# Tuning a minibinder against a PTS sugar transporter subunit IIB

The binder covers a mixed surface on PTS sugar transporter subunit IIB from Coriobacteriales: a helix with exposed methionine, alanine and leucine side chains, and beside it strands and a second helix where arginines and lysines mingle with hydrophobic residues. All structures and binding effects described here are computed, not measured.

Target sequence: MIRLVRLDYRLVHGQILAAWVNHLSAQRIILVDDTAANDQMKSAALKLAKPTGIRLNIFTVAKTIEKMPKILSLNENIMMVFGTTSALVDVCKKTSAFNEIQYGATFNKKGSMQIDESVFLDEQEQNDTRELLSLGVTIYSQQTPARKKVPITKI

Starting binder, 92 residues: SQQEYYERYIDRTKKYMVVLNRKALKTEKDADKFLKIFKERMIIMFRDAASDPLSDADKSQEDLDWVEKKLAEKIPEFKKYVLEFIKEHGNQ

This is the structural model for those sequences.
């Protein structure tokens, strides 16, 4: 069962990831990021750094779409982490596996609109967010489990 | 081939782990300790992948045995690499 779909450009960020893993009792983390999936050194480092007893997969968008039926068939608590808003759009257009997305953190690029403490959206990310909302996806901002959910209903 | 992929993966991972552990790599004894840990972790990674239903690879006990044997064969070459790395950083 997919228990969380999170946007976090850092993919894996130490204490924050551990807090969500513990909160969800996650057994598997699936990272969805074309750049990380195609970088064997970064992939190896992420796999070596994972918490003991947690499985880690690092997939491209295309691989995520291909594997989605198998992901949904697993009797596991699954956390998914996407590196970009465009990856979220691409997966949501091709699958109906999830309808709720947590915005955890985005990089503050020049000219970005700040949505929340750790969430900054440039023009393309704003367009992607509008597209996700138009697909009927619920979006909220939350950096850590201790923080309150902040709905993102309009950009 | 799949064996060529495993060899590239192992070599690239070795290079990356040397950089990540550069502050702990000062002596030949450090190199030996690093390589023991590296070998153990690579074997665990391949075994974890072999049992993962989301893995693309149809991994067998023969594949795992090949990886373990290849790692053992490569240790002298990898040690030479690590000692050369230490020598390049020993004047820092």
């Amino acid at each position: 069962m997919i228990r969380l779909v999170r946007l976090d450009y850092r993919l894996v960020h130490g204490q924050i990831l551990a807090a969500w893993v513990n909160h969800l009792s996650a057994q598997r983390i699936i990272l969805v990021d074309d750049t990380a999936a195609n970088d064997q050194m970064k992939s190896a480092a992420l796999k070596l750094a994972k918490p003991t007893g947690i499985r880690l997969n690092i997939f491209t968008v295309a691989k995520t779409i291909e594997k989605m039926p198998k992901i949904l068939s697993l009797n596991e608590n699954i956390m998914m982490v996407f590196g970009t808003t465009s990856a979220l759009v691409d997966v949501c257009k091709k699958t109906s596996a999830f309808n709720e997305i947590q915005y955890g953190a985005t990089f503050n690029k020049k000219g970005s609109m700040q949505i929340d403490e750790s969430v900054f959206l440039d023009e393309q990310e704003q367009n992607d967010t509008r597209e996700l909302l138009s697909l009927g996806v619920t979006i909220y901002s939350q950096q850590t489990p201790a923080r309150k959910k902040v709905p993102i209903t309009k950009i | 081939s799949q064996q060529e992929y495993y060899e590239r993966y192992i070599d690239r991972t070795k290079k990356y782990m040397v950089v990540l552990n550069r502050k702990a790599l000062k002596t030949e004894k450090d190199a030996d300790k690093f390589l023991k840990i590296f070998k153990e972790r690579m074997i665990i990674m391949f075994r974890d992948a072999a049992s993962d239903p989301l893995s693309d690879a149809d991994k067998s006990q023969e594949d795992l045995d090949w990886v373990e044997k290849k790692l053992a064969e490569k240790i002298p070459e990898f040690k030479k690499y690590v000692l050369e790395f230490i020598k390049e950083h020993g004047n820092q």

The binder's first helix lies along target residues Gln40 to Leu48, while its second helix and the following loop reach toward target Arg55 and Phe59. Each step mutates the best design so far and is compared with it.

## Step 1: Met45Lys/Lys69Glu

This pair ranks lower. Binder Met45, on the second helix, originally rests against target Lys47 and Leu48, while Lys69, on the third, has no lasting contact. The variant cannot be placed reliably. A new positive charge beside target Lys47 is a plausible cause, though the mutations are not separated here.

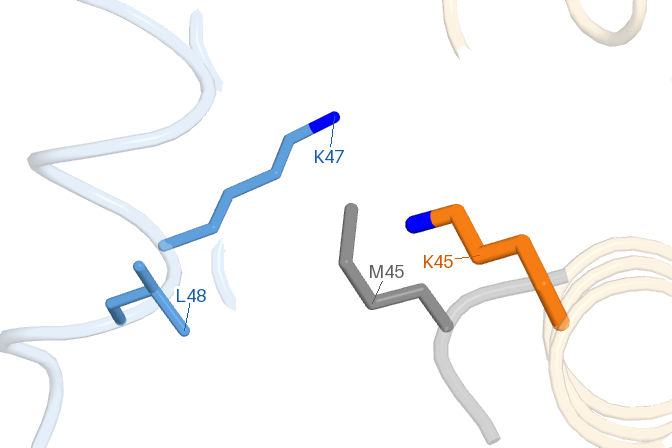
Met45Lys near target Lys47 and Leu48, with the old side chain gray, the new one orange and target residues blue. Only one of the repeated predictions is pictured each time, with dashes for its possible hydrogen bonds; the description keeps to bonds found in a majority of the models.

## Step 2: Asp48Tyr/Leu54Phe

Predicted affinity falls sharply. Binder Asp48 only grazes target Lys50 and Arg55, but the loop residue Leu54 nestles among target Arg28, Asn57, Phe59, Lys70, Ile71 and Leu74. With both aromatics present, the binding mode is uncertain. Phenylalanine may be too bulky for that pocket, or tyrosine may share the blame.

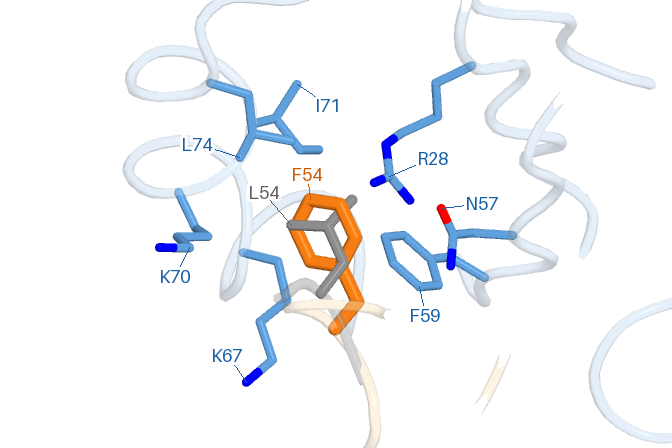
Leu54Phe among target Arg28, Asn57, Phe59, Lys67, Lys70, Ile71 and Leu74.

## Step 3: Pro53Arg/Leu54His

The calculation strongly disfavors this pair and finds no dependable placement. Binder Pro53 normally leans on target Leu74 and probably stiffens the loop. Arginine adds positive charge near a basic surface, and histidine puts a polar ring in the leucine's pocket. Either could be responsible.

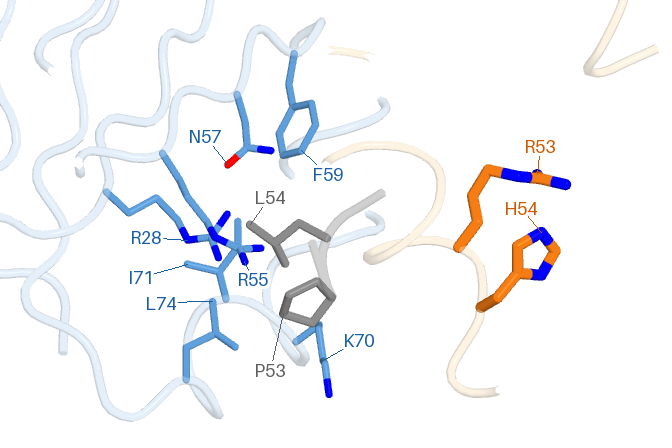
Pro53Arg/Leu54His laid onto the earlier design's pose, near target Arg28, Arg55, Phe59 and Leu74.

## Step 4: Asp52Tyr

Computed binding goes down steeply. In the binder's loop, Asp52 forms salt bridges with target Arg28 and Arg55 and a hydrogen bond with Asn57. The tyrosine variant has no trustworthy docked structure, suggesting that a compact carboxylate suits these arginines far better than a large neutral ring.

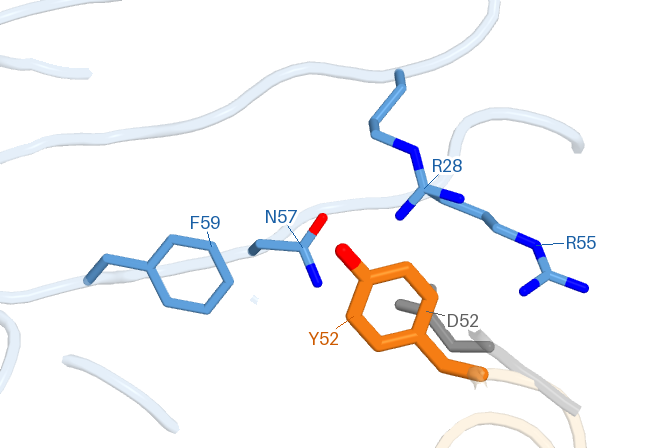
Asp52Tyr laid onto the earlier design's pose, beside target Arg28, Arg55, Asn57 and Phe59.

## Step 5: Tyr16Lys

This mutation ranks about level with the starting design. On the binder's first helix, Tyr16 covers target Met41 and Ala45. Lysine still reaches Met41, perhaps compensating with its hydrocarbon stem. Elsewhere, binder Tyr9 gains contact with target Gln40, and the Leu54 backbone loses its hydrogen bond to target Lys67. The starting design stays.

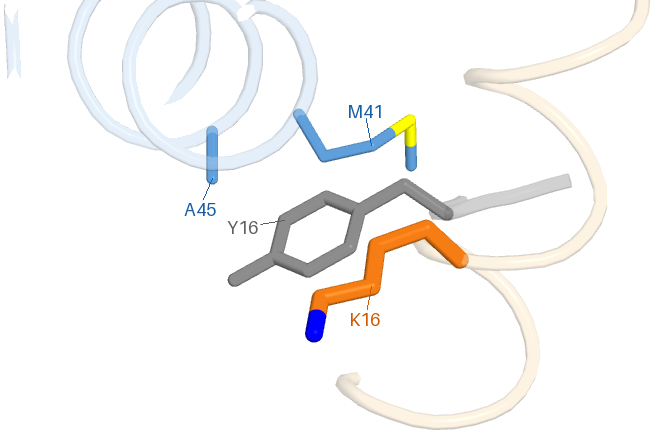
Tyr16Lys beside target Met41 and Ala45.

## Step 6: Asp48Glu/Ser51Thr

Predicted affinity rises substantially. Glu48, on the binder's second helix, makes a salt bridge with target Lys50 that the shorter aspartate did not, and its backbone hydrogen-bonds to target Arg55. Thr51 keeps a hydrogen bond to Arg55 but lacks the serine's backbone bond.

The first helix also engages more, with binder Tyr5, Arg12 and Met17 picking up target Gln40, Met41 and Ala45, respectively. Glutamate's longer reach is an attractive explanation, but the credit belongs to the pair. Both mutations are carried forward.

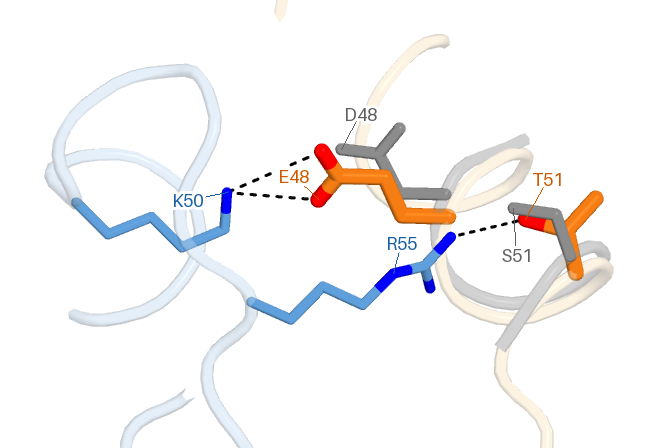
Asp48Glu/Ser51Thr with target Lys50 and Arg55.

## Step 7: Glu48Gln/Leu54Glu

This combination ranks far lower, and its position on the target is unresolved. Glutamine removes the charge that pairs with target Lys50, while glutamate brings a charge to the pocket lined by target Phe59, Ile71 and Leu74. Both are plausible liabilities, despite the lysines around that pocket.

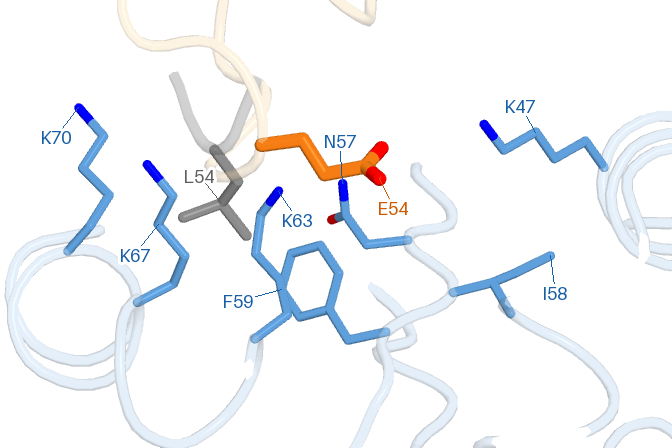
Leu54Glu with surrounding target residues, including Asn57, Phe59, Lys63, Lys67 and Lys70.

## Step 8: Tyr9Lys/Thr51Ser

Together these are predicted to be very harmful. Binder Tyr9, on the first helix, lies against target Gln40 and Ala44, whereas lysine holds no stable contact. Binder Tyr5 and Arg12 also lose their links to target Gln40 and Met41. Ser51 still hydrogen-bonds to target Arg55, so the visible losses lie along the first helix, although the serine may contribute.

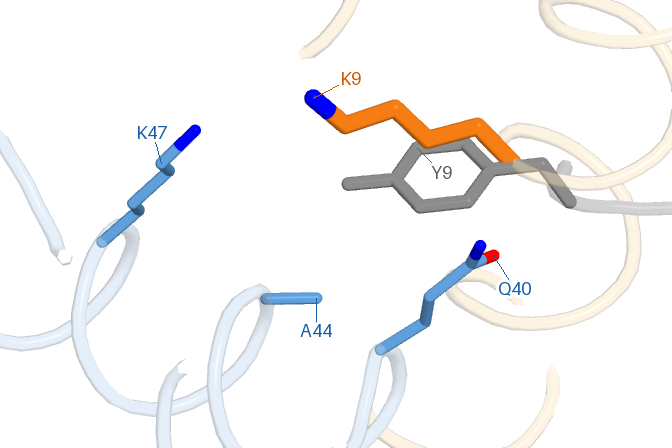
Tyr9Lys near target Gln40, Ala44 and Lys47.

## Step 9: Glu48Ala

Computed binding drops a long way. Alanine retains the backbone hydrogen bond to target Arg55 but cannot form the salt bridge to Lys50. Binder Tyr5, Met17 and Arg41 also lose contacts with target Gln40, Ala45 and the Leu48 backbone. This single mutation shows that the glutamate side chain matters in the model, probably by steadying the wider interface through its charge pair.

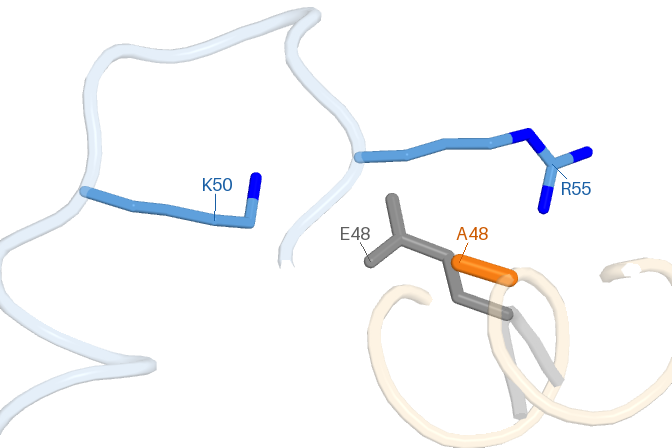
Glu48Ala beside target Lys50 and Arg55.

## Step 10: Thr13Ile

The calculation strongly favors this mutation. In the best design so far, Thr13 on the first helix only skims target Met41, Ala44 and Leu48. Isoleucine settles against Met41 and Ala44, and binder Met45 gains contact with Ala44, though Tyr5 loses its hydrogen bond to target Gln40. Replacing a hydroxyl with more hydrocarbon likely fills this nonpolar patch better. Ile13 is kept.

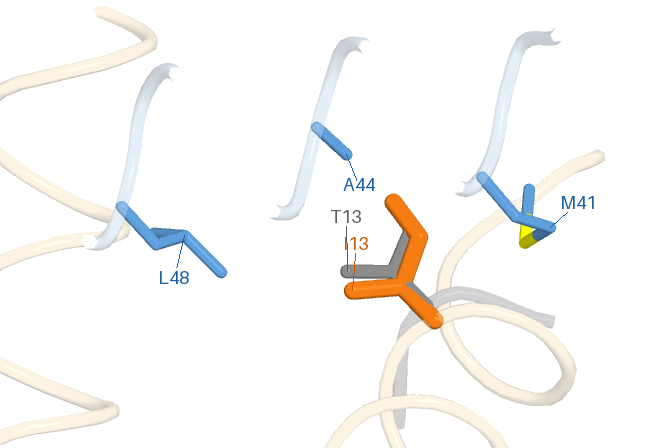
Thr13Ile against target Met41, Ala44 and Leu48.

## Step 11: Glu84Lys

Predicted affinity is essentially unchanged. Position 84 is on the binder's third helix, and neither side chain engages the target, which probably explains why reversing the charge matters so little. Glu84 stays.

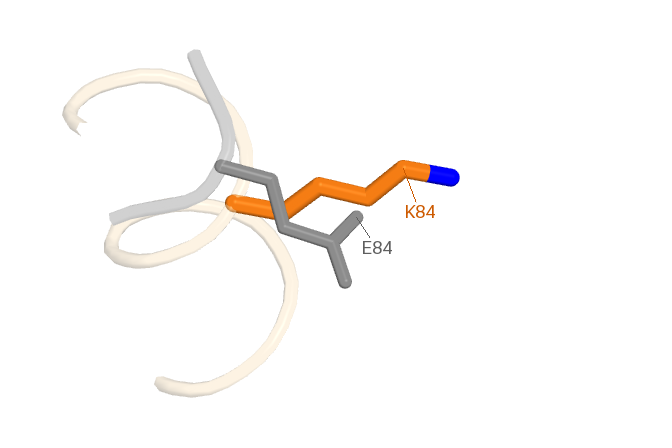
Glu84Lys, with no target residue close enough to draw.

## Step 12: Met45Lys

On its own, this mutation ranks much lower. Binder Met45 now sits against target Ala44 and Lys47, and with lysine the complex cannot be modelled with confidence. Likely causes are lost hydrophobic packing and repulsion from Lys47. That supports the suspicion in step 1, although the background differs.

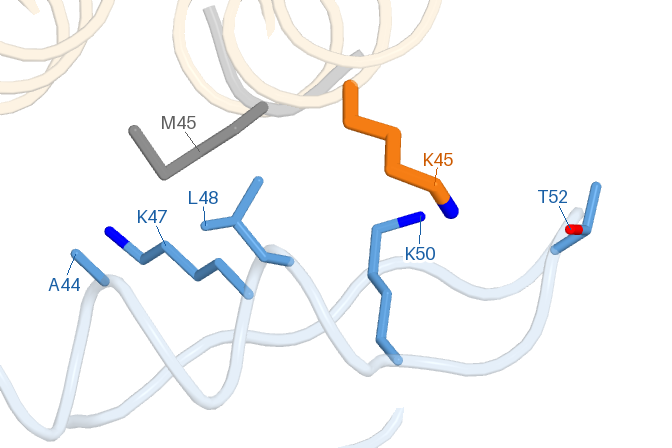
Met45Lys near target Ala44, Lys47, Leu48, Lys50 and Thr52.

## Step 13: Tyr16Lys

This time computed binding goes down. Binder Tyr16 again covers target Met41 and Ala45, but lysine now keeps neither contact, even as Tyr5 regains its hydrogen bond to target Gln40. Compared with step 5, this suggests that lysine is tolerated only while it still reaches Met41. A mutation's effect can depend on the rest of the design.

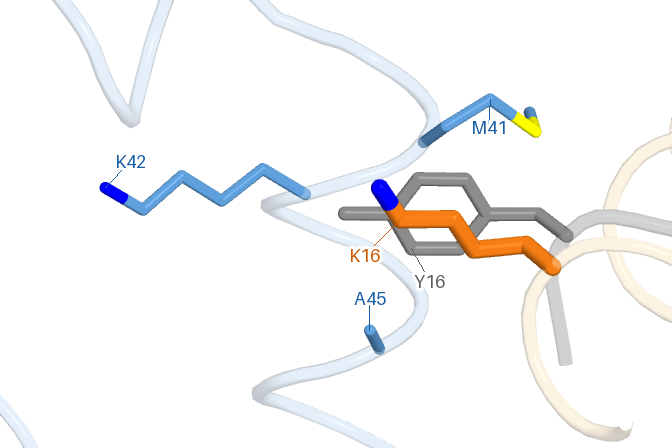
Tyr16Lys near target Met41, Lys42 and Ala45.

## Step 14: Tyr9Lys

Alone, this mutation is disfavored by the calculation. The ring of binder Tyr9 now contacts target Gln40 and Met41, and lysine again finds no lasting partner. A broad aromatic face seems to suit this spot better than a flexible, charged chain. The drop is smaller than in step 8, but the changed background prevents assigning that difference to Thr51Ser.

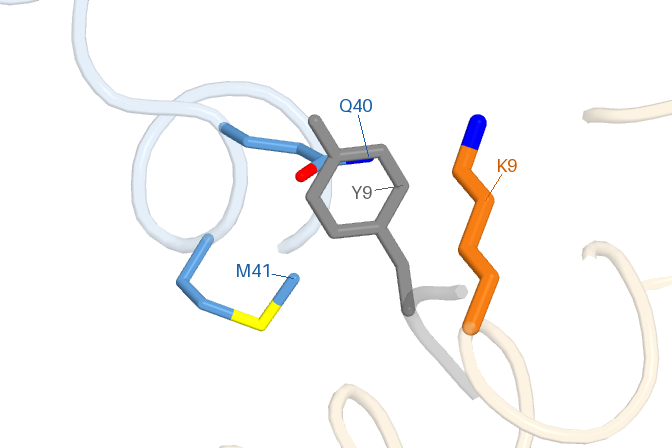
Tyr9Lys beside target Gln40 and Met41.

## Step 15: Lys59Tyr

This mutation is predicted to be helpful and is kept. Neither lysine nor tyrosine at this binder loop position holds a contact with the target, so direct contacts do not explain the gain. Binder Tyr5 and Arg12 both acquire hydrogen bonds to target Gln40, which may reflect an indirect shift in seating.

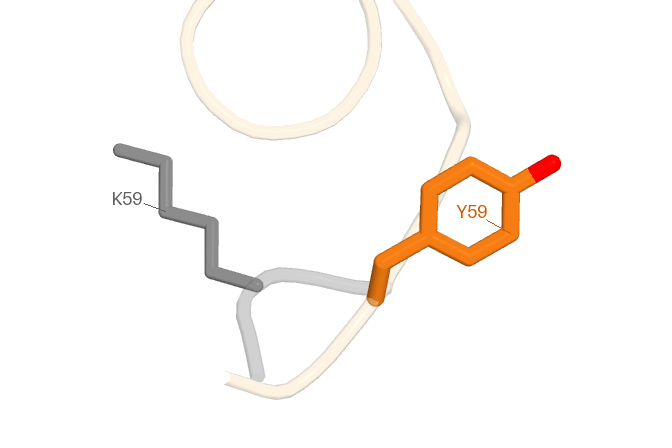
Lys59Tyr with the old binder laid onto the new pose and no target residue close enough to draw.

## The final design

The best design overall carries Thr13Ile/Asp48Glu/Ser51Thr/Lys59Tyr. It ranks far above the start, and its interface is predicted with confidence.

Final sequence: SQQEYYERYIDRIKKYMVVLNRKALKTEKDADKFLKIFKERMIIMFREAATDPLSDADYSQEDLDWVEKKLAEKIPEFKKYVLEFIKEHGNQ

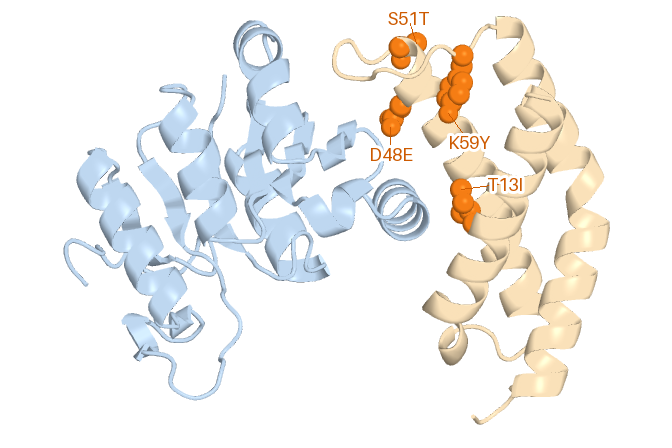
The whole final complex, with the target pale blue, the binder pale orange and side chains that differ from the start as orange spheres.

## What this target wants from a binder

Along the target helix from Gln40 to Leu48, the predictions favor hydrophobic cover: isoleucine at binder position 13, methionine at 45 and tyrosines at 9 and 16. They disfavor lysine at 9 and 45 and, in the improved design, at 16.

On the basic side, they favor well-placed acids, with binder Glu48 reaching target Lys50 and binder Asp52 beside target Arg28 and Arg55. Avoid alanine at 48 and tyrosine at 52. Binder Thr51 hydrogen-bonds to Arg55, but its benefit is never isolated.

Binder Leu54 is best left in the pocket by target Phe59, Ile71 and Leu74. Every variant with an aromatic, polar or acidic replacement ranks far lower, though each carries a second mutation. Outside the contact surface, the calculation is indifferent to charge reversal at binder position 84 and prefers tyrosine to lysine at 59, for reasons that remain unclear.